Q: The target is a CBS domain-containing protein from Pseudomonadota.

Target sequence: MTERTVLQSIGQRHVLTVKPDASSYHAACAMTKAHCGSILIVDDAGAMLGILTERDLMTKIVAQRRDPEATPVSAIMTHNPHFIAPQTTVSDAVLIMKRHNFRHLPVVSSTSQLLGVFSIRDAMPRELAEAETMADEIDQEFTNVLS

Starting antibody Fv: VH: QVQLPESGPRLVKPSETLSLTCSVSGESISKGIKSYTWIRQHPGKGLEWIGNINSNGITYYSPSLKTRLTISIDTSKNQFYLRLNSATAADTAVYYCARIGPVLLTAGGGIYAMDVWGQGTTVTVSS VL: DIVMTQSPLSLPVTPGEPASISCRSSQSLLDSYGLYRLDWYLQKPGQSPQLLIYLVSNRASGVPDRFSGSGSGTYFTLKISRVEAEDVGVYYCMQEVQDPLTFGQGTKVEIK

This is the structural model for those sequences.
Amino acid sequence: MTERTVLQSIGQRHVLTVKPDASSYHAACAMTKAHCGSILIVDDAGAMLGILTERDLMTKIVAQRRDPEATPVSAIMTHNPHFIAPQTTVSDAVLIMKRHNFRHLPVVSSTSQLLGVFSIRDAMPRELAEAETMADEIDQEFTNVLS
Amino acid sequence: QVQLPESGPRLVKPSETLSLTCSVSGESISKGIKSYTWIRQHPGKGLEWIGNINSNGITYYSPSLKTRLTISIDTSKNQFYLRLNSATAADTAVYYCARIGPVLLTAGGGIYAMDVWGQGTTVTVSS
Amino acid sequence: DIVMTQSPLSLPVTPGEPASISCRSSQSLLDSYGLYRLDWYLQKPGQSPQLLIYLVSNRASGVPDRFSGSGSGTYFTLKISRVEAEDVGVYYCMQEVQDPLTFGQGTKVEIK
């Protein structure tokens, strides 16, 4: 039984990044140009500080009627996001996403290299179905223990 | 300015657990993505990677040690730890901790390397 | 596992002369960003290893310009243009393209 890893699923895409003082407008433009649903925020040393998604721009800028030029990404980003190892299987990553309501997970190597962002959109229908089966099995085991 | 002193017992009896602490000073292990590593060097031999831990608690283990190995982190103490169960004489080595830290920022993210090492601590596994 | 093979394993040198150390990997060290993930470390006698070169050819902070690195694919070279007495020690290449991280066997550079 051969399962894709998250690294295999994201291929050779470049990691899209901005600095924390970048405007939300600049981040939105960068995401649009790159056709990416998320962007990572890194400090001057390249350490990941957060992740910003299309959903964040919609909910925290547009819906709040904030000026995207005047609002730095650091003000609306998710801080210290959860991340996964590149050898994590796609189905395991989807399970993590389901359990924590994440739609984007940074992929980080053992040497702190940002390798990419795994999105729910990178999963194939079979991998989504496998993750649902795994989630159902865990819920049934938890229910049995509590009963 | 970042320093990584290793500490722990210098002598471990066979079958017992080898336990070491790396104390990090000069930076917070909880900020950003950072990796810390354990490396060992057997007497008269080269370097062997043991494993890494990210600031988020995700671990990466050498396959040869994985079944006996636990690496953990305590962000409140700014420390990370090595536990190697069922020690044998083959585990006698100098143990180093190191930071995988940023050496260059690029448009695709940071470039990281083992840029800061501890002084090393010798552990002997002997009856 | 990626096997890293260094040559020579022992390199006696005369101060002022050049030195060259090779490192060969069992597979390509090219990452998804188009960079070769090969680093060099120096362990001076009685000391911890120290970073010398990262990503094939980039000198770490404080490393003299007599050290240079080159290579691609599976073959990499560290050169010291004029060896000095403080350059003695064991030189290690290491790949960081995939886990487990693996080192070469080391090249002991000593004054003859």
């Amino acid at each position: 039984m051969t399962e894709r890893t998250v690294l295999q699923s994201i291929g050779q895409r470049h990691v899209l990044t901005v600095k924390p003082d970048a405007s939300s407008y600049h981040a939105a433009c960068a995401m649009t140009k790159a056709h990416c649903g998320s962007i990572l925020i890194v400090d001057d040393a390249g350490a990941m500080l957060g992740i910003l998604t299309e959903r964040d721009l919609m909910t925290k800028i547009v819906a709040q009627r904030r000026d995207p030029e005047a609002t730095p990404v650091s003000a609306i980003m998710t801080h210290n996001p959860h991340f996964i190892a590149p050898q994590t299987t796609v189905s395991d990553a989807v399970l993590i996403m389901k359990r924590h309501n994440f739609r984007h997970l940074p992929v980080v190597s053992s040497t702190s290299q940002l390798l990419g962002v795994f999105s729910i959109r990178d999963a194939m229908p079979r991998e989504l179905a496998e993750a649902e089966t795994m989630a159902d099995e865990i819920d049934q085991e938890f229910t049995n223990v509590l009963s | 300015q970042v320093q990584l002193p290793e500490s722990g017992p210098r002598l471990v009896k066979p079958s017992e657990t080898l336990s070491l602490t790396c104390s990090v000073s000069g930076e917070s292990i909880s900020k950003g993505i950072k990796s810390y590593t354990w490396i060992r060097q057997h007497p008269g031999k080269g370097l062997e990677w043991i494993g890494n831990i990210n600031s988020n608690g995700i671990t990466y283990y050498s396959p040869s040690l994985k079944t006996r190995l636990t690496i953990s982190i305590d962000t409140s103490k700014n420390q990370f730890y090595l536990r190697l169960n069922s020690a044998t004489a083959a585990d006698t080595a100098v143990y180093y901790c190191a930071r995988i830290g940023p050496v260059l920022l690029t448009a695709g993210g940071g470039i990281y390397a083992m840029d800061v090492w501890g002084q090393g601590t010798t552990v002997t596994v002997s009856s | 596992d990626i096997v890293m093979t260094q040559s020579p394993l022992s390199l006696p040198v005369t101060p002022g002369e050049p030195a060259s150390i090779s490192c060969r990997s069992s597979q390509s060290l090219l990452d998804s960003y188009g960079l070769y993930r090969l680093d060099w470390y120096l362990q001076k006698p009685g000391q911890s290893p120290q970073l010398l070169i990262y990503l094939v050819s980039n000198r770490a902070s404080g490393v003299p310009d007599r050290f240079s690195g080159s290579g691609s694919g599976t073959y990499f070279t560290l050169k010291i243009s004029r060896v000095e007495a403080e350059d003695v020690g064991v030189y290690y290449c290491m790949q960081e393209v995939q886990d487990p991280l693996t080192f070469g066997q080391g090249t002991k550079v000593e004054i003859k």

A: All structures and binding changes here are predicted by a computational model, not measured.

Q: Numbering sequentially along each chain, is VH Ile58Thr with VL Asp99Ser an upgrade?

A: No, a predicted downgrade. The swaps make a hydrophobic CDR-H2 residue smaller and polar, and remove a charge from CDR-L3. Neither the start nor the mutant docks reliably, so contacts cannot explain the result. The start remains the working design.

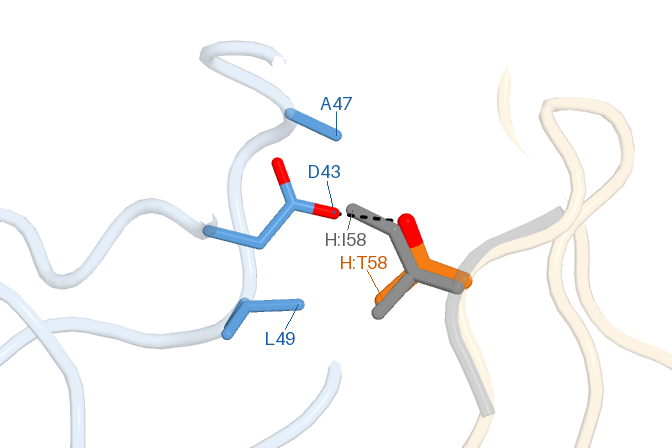
VH Ile58Thr near target Asp43, Ala47 and Leu49, with the old binder overlaid on the new pose, the old side chain gray, the new orange and target residues blue. Throughout, dashed lines are the polar contacts of just the one model drawn; the text follows the consensus of the predictions, so the two can differ.

Q: Is VH Lys34Ala with VH Tyr60Leu a gain or a loss for binding?

A: A loss, by prediction. CDR-H1 gives up a positive charge, and CDR-H2 an aromatic ring and its hydroxyl. Either could be responsible, and there is no dependable structure to consult.

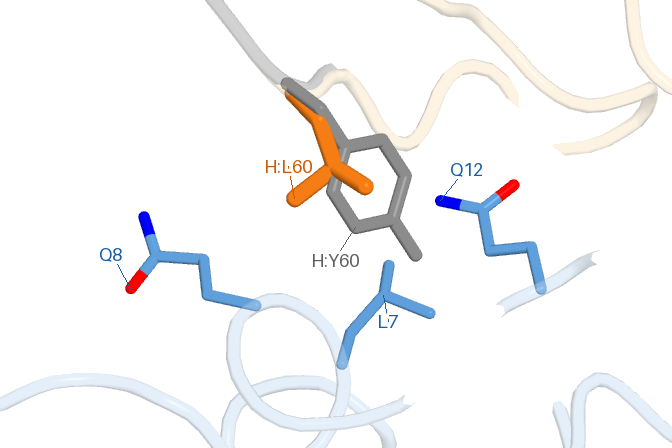
VH Tyr60Leu near target Leu7, Gln8 and Gln12, with the old binder overlaid on the new pose.

Q: Which way does affinity move with VH Ile33Trp and VH Asn54Arg?

A: Downward, in the model. Both swaps add bulk, in CDR-H1 and CDR-H2 respectively, and arginine adds charge. The placement is too uncertain to show whether either crowds the target.

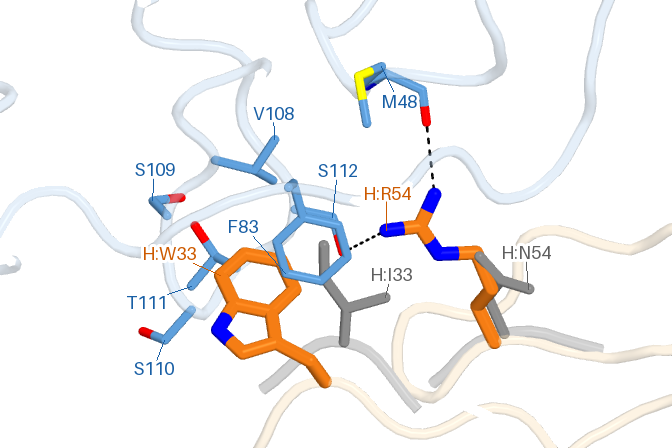
VH Ile33Trp and Asn54Arg near target Met48, Phe83 and Val108 through Ser112, with the old binder overlaid on the new pose.

Q: Is VL Arg37Gln tolerated without loss of affinity?

A: No, predicted affinity is lost. Glutamine can still hydrogen-bond from this CDR-L1 position, so arginine's reach or charge may matter, though no trustworthy contacts support that yet.

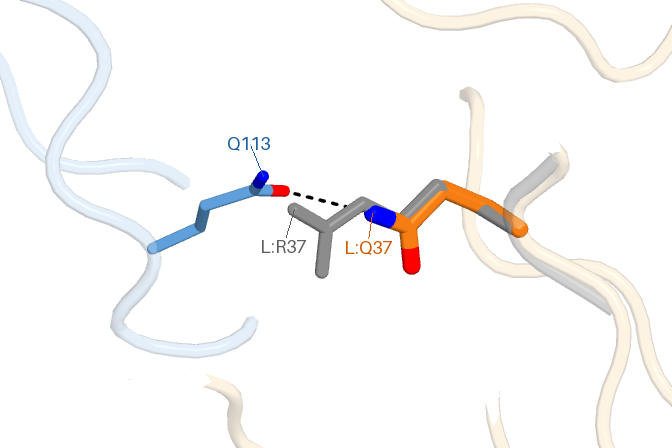
VL Arg37Gln beside target Gln113.

Q: Is VH Leu105Asn with VH Gly108Val an upgrade?

A: No, more of a predicted sidegrade. CDR-H3 loses a hydrophobic side chain at one position and gains one at another. The binding mode stays unresolved, and neither swap is kept.

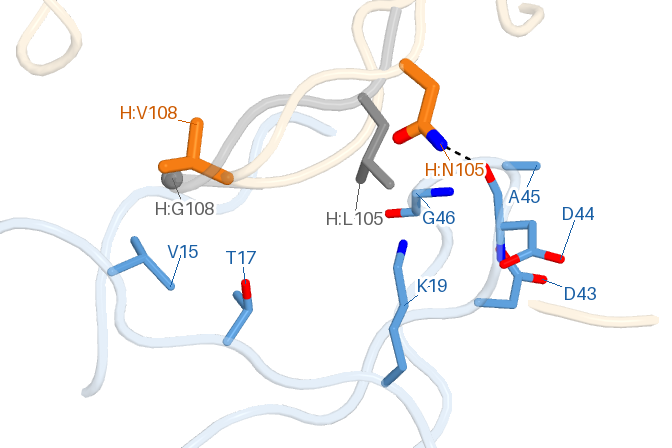
VH Leu105Asn and Gly108Val near target Val15, Thr17, Asp44 and Ala45.

Q: Does binding gain or lose from VL Tyr33Asp with VL Leu101Asp?

A: It is expected to lose. An aromatic residue in CDR-L1 and an aliphatic one in CDR-L3 both become carboxylates. These are costly to bury, but without a settled complex that explanation is a guess.

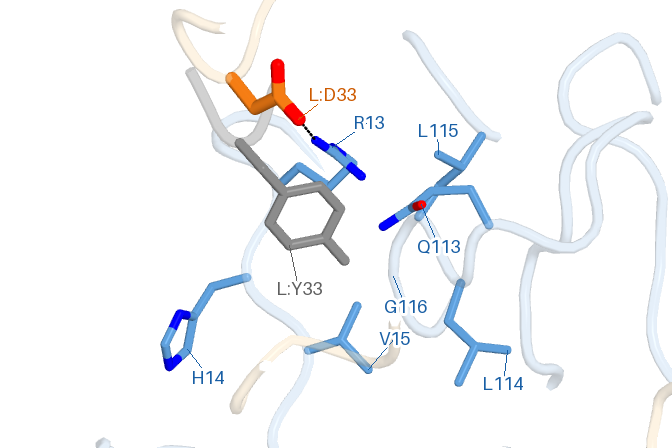
VL Tyr33Asp near target His14, Val15, Gln113 and Leu114.

Q: Where does affinity go with VH Tyr60Asn and VL Arg37Leu?

A: Downward, as computed. Again there are no reliable contacts to compare, though every mutant so far that replaces either residue fares worse. The working design is still the start.

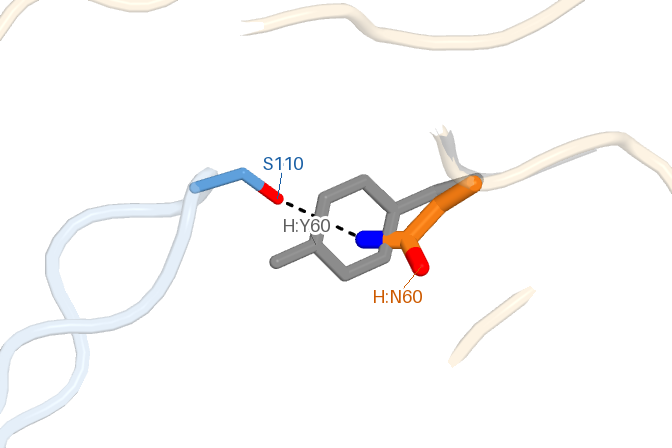
VH Tyr60Asn near target Ser110, with the old binder overlaid on the new pose.

Q: Is VH Tyr112Asn tolerated?

A: Yes, and predicted affinity even improves. The previously uncertain complex now takes a definite arrangement, in which this CDR-H3 asparagine hydrogen-bonds to the backbone of target Thr111. A short amide plausibly fits against that target loop where a large ring cannot. This mutant becomes the working design.

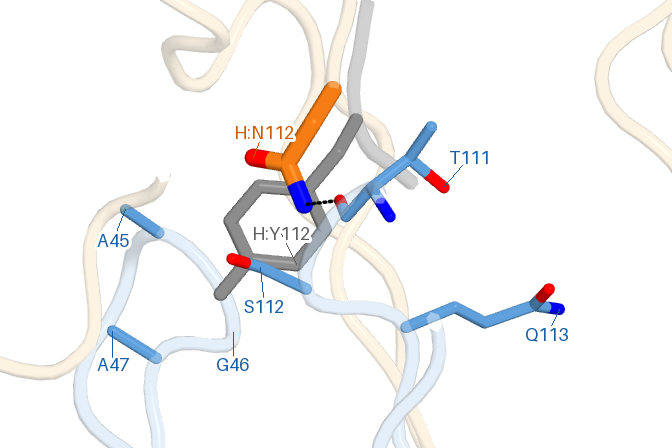
VH Tyr112Asn near target Ala45, Gly46, Thr111, Ser112 and Gln113.

Q: On that background, is VH Tyr60Met an upgrade?

A: No, a steep predicted downgrade. The tyrosine rests against target Ala85, Ser109 and Ser110 and hydrogen-bonds to the backbone of Val108 and Ser109. With methionine, the antibody no longer docks convincingly. A flexible hydrophobic chain apparently cannot replace a flat ring with a polar tip.

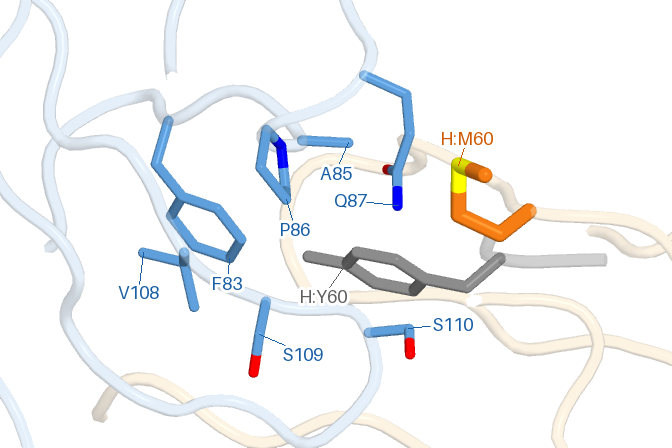
VH Tyr60Met near target Ala85, Val108, Ser109 and Ser110.

Q: Is VH Gly110Asp a gain or a loss?

A: A large loss, in the model. This CDR-H3 glycine only grazes target Ala45, Gly46 and Gln113, yet aspartate leaves the complex unresolved. There may be no room for a charged side chain, or the loop may need glycine's backbone freedom.

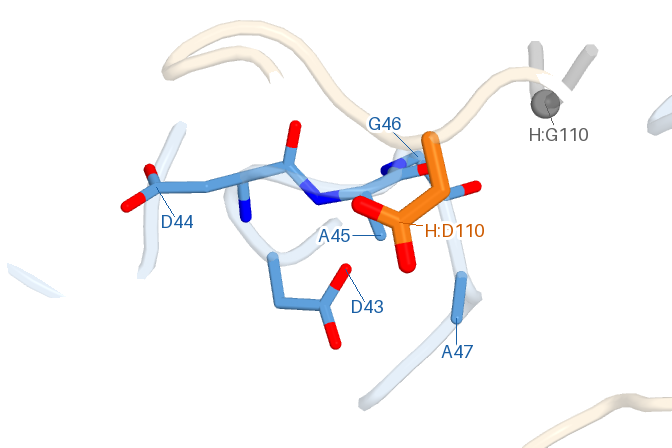
VH Gly110Asp near target Asp43 through Ala47, with the mutant overlaid on the earlier pose.

Q: Which direction does affinity take with VH Asn54His?

A: Upward, by prediction. Asparagine lies against target Phe83. Histidine keeps that contact, reaches target Ser112 and hydrogen-bonds to the backbone of target Ser109, although VH Ser35 loses its bond to Ser112. A compact polar ring seems suited to a spot between an aromatic residue and a serine-rich loop. The swap joins the working design.

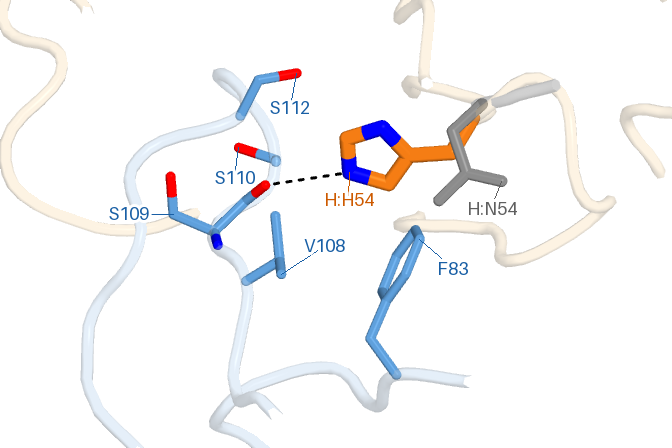
VH Asn54His near target Phe83, Ser109 and Ser112.

Q: Is VH Ala107Ser tolerated without loss of affinity?

A: Yes, with computed affinity about unchanged. In CDR-H3, alanine brushes target Thr17, while serine just skims target Ala45 and Gly46. Elsewhere VL Glu96 gains a hydrogen bond to target Thr111, with no clear benefit. Both small side chains probably contribute little, and alanine stays.

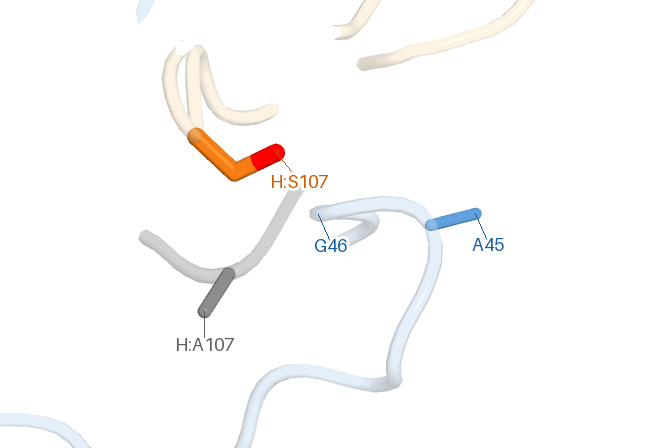
VH Ala107Ser near target Ala45 and Gly46, with the old binder overlaid on the new pose.

Q: Is VL Asp99Arg an upgrade?

A: No, a severe downgrade in predicted binding. Aspartate hydrogen-bonds to target Ser110, whereas the arginine mutant has no dependable placement. Arginine is much longer, oppositely charged and a donor rather than an acceptor, so it likely cannot fill the same role.

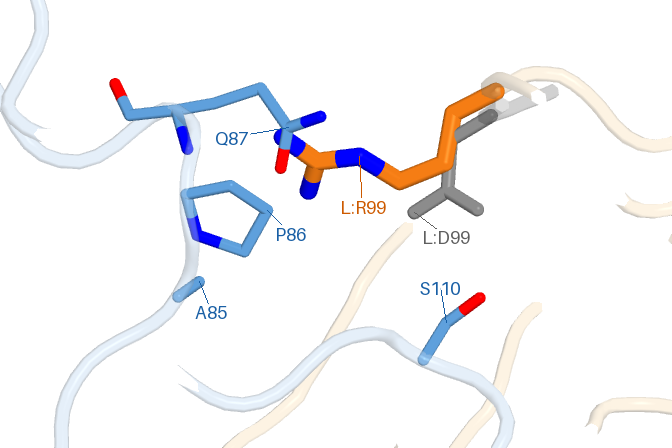
VL Asp99Arg near target Ala85, Pro86, Gln87 and Ser110, with the mutant overlaid on the earlier pose.

Q: Would VH Tyr60Pro be a gain or a loss?

A: A heavy predicted loss. In the working design, tyrosine covers target Ala85, Ser109 and Ser110 and bonds to the Val108 backbone. With proline, no clear binding mode emerges. It lacks the reach and the hydroxyl, and may also distort CDR-H2.

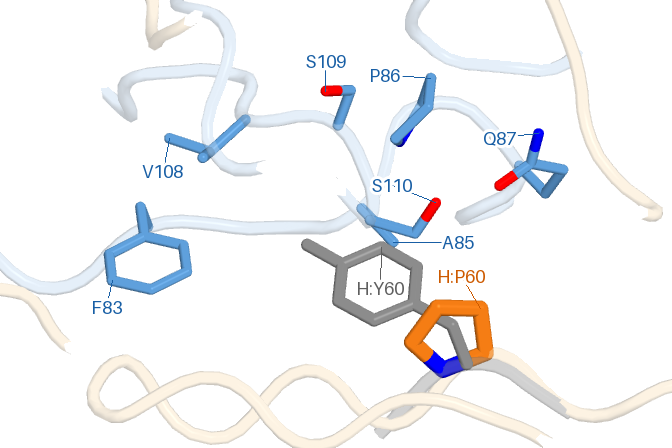
VH Tyr60Pro near target Ala85 and Val108 through Ser110, with the mutant overlaid on the earlier pose.

Q: How does affinity move with VH Tyr60Leu and VH Gly108Thr?

A: Sharply downward, as modelled. The same tyrosine contacts are at stake, while VH Gly108 has no consistent contact to lose, and the mutant cannot be placed reliably. Given the methionine and proline results, losing tyrosine is the likelier cause, though threonine's effect is not isolated.

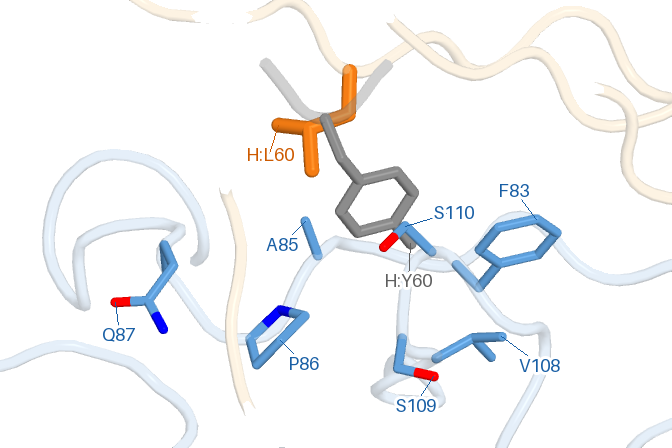
VH Tyr60Leu near target Phe83, Ala85 and Val108 through Ser110.

Q: Is VH Leu105Ala with VH Gly108Asn tolerated?

A: Yes, and affinity is even expected to improve. Leucine contacts target Asp44 and Ala45, and alanine retains only Ala45. Where glycine has no lasting partner, asparagine hydrogen-bonds to the backbone of target Val15. New hydrogen bonds also run from the VH Ala107 backbone to target Thr17, between the backbones of VH Gly110 and target Gly46, and from the VL Ser32 backbone to target His14. In exchange, VH Ser35 loses its bond to the target Ser110 backbone, and VL Arg37 stops packing against target Gln113.

A smaller side chain and a new amide may let CDR-H3 settle closer, which the earlier asparagine and valine pairing perhaps does not allow. Neither swap can be credited alone, and both are kept.

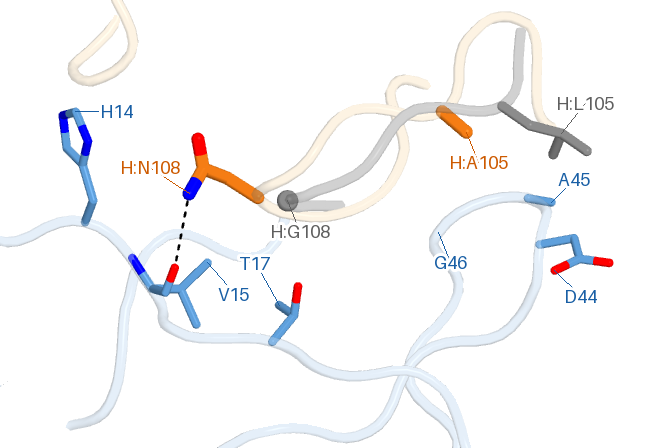
VH Leu105Ala and Gly108Asn near target Val15, Thr17, Asp44, Ala45 and Gly46.

Q: Which design comes out best overall?

A: The one carrying VH Asn54His, Leu105Ala, Gly108Asn and Tyr112Asn, with VL unchanged. Its predicted binding is far better than the start's, and its interface is modelled with confidence.

Final design: VH: QVQLPESGPRLVKPSETLSLTCSVSGESISKGIKSYTWIRQHPGKGLEWIGNIHSNGITYYSPSLKTRLTISIDTSKNQFYLRLNSATAADTAVYYCARIGPVLATANGGINAMDVWGQGTTVTVSS VL: DIVMTQSPLSLPVTPGEPASISCRSSQSLLDSYGLYRLDWYLQKPGQSPQLLIYLVSNRASGVPDRFSGSGSGTYFTLKISRVEAEDVGVYYCMQEVQDPLTFGQGTKVEIK

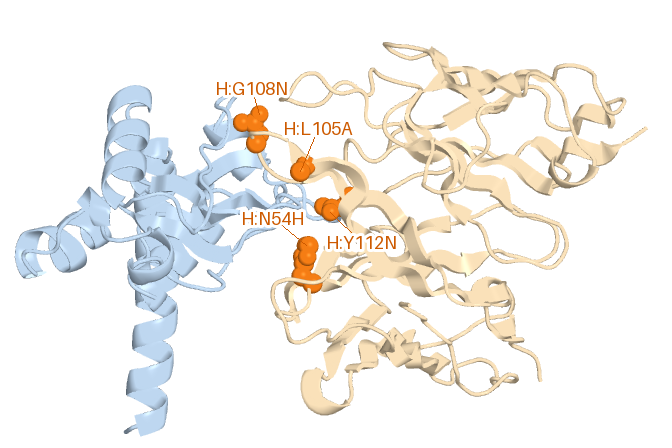
The whole final complex, with the target pale blue, the binder pale orange and side chains that differ from the start as orange spheres.

Q: What does this target want from a binder?

A: The predictions favor hydrogen bonds to its loops, especially to the backbone from target Val108 through Ser112. These come from tyrosine at VH 60, histidine at VH 54 and asparagines at VH 52 and 112. VL Asp99 adds a bond to target Ser110, and VL Asp31 and Arg37 bond to target Gln113. Hydrophobic packing supports this network, with VH Ile33 and Ile58 against target Phe83, and VH Ile100 and VL Leu101 against target Thr111.

Along the neighboring loops, they favor small CDR-H3 residues, with VH Ala105 and Gly110 by target Ala45 and Gly46, together with an amide at VH 108 reaching the target Val15 backbone. VL Tyr33 lies against target His14 and bonds to the backbone of target Val15 and Leu114.

They argue most strongly against replacing VH Tyr60, putting aspartate at VH 110 or reversing the charge at VL 99. They also favor keeping VL Arg37 and avoiding a bulky tyrosine at VH 112.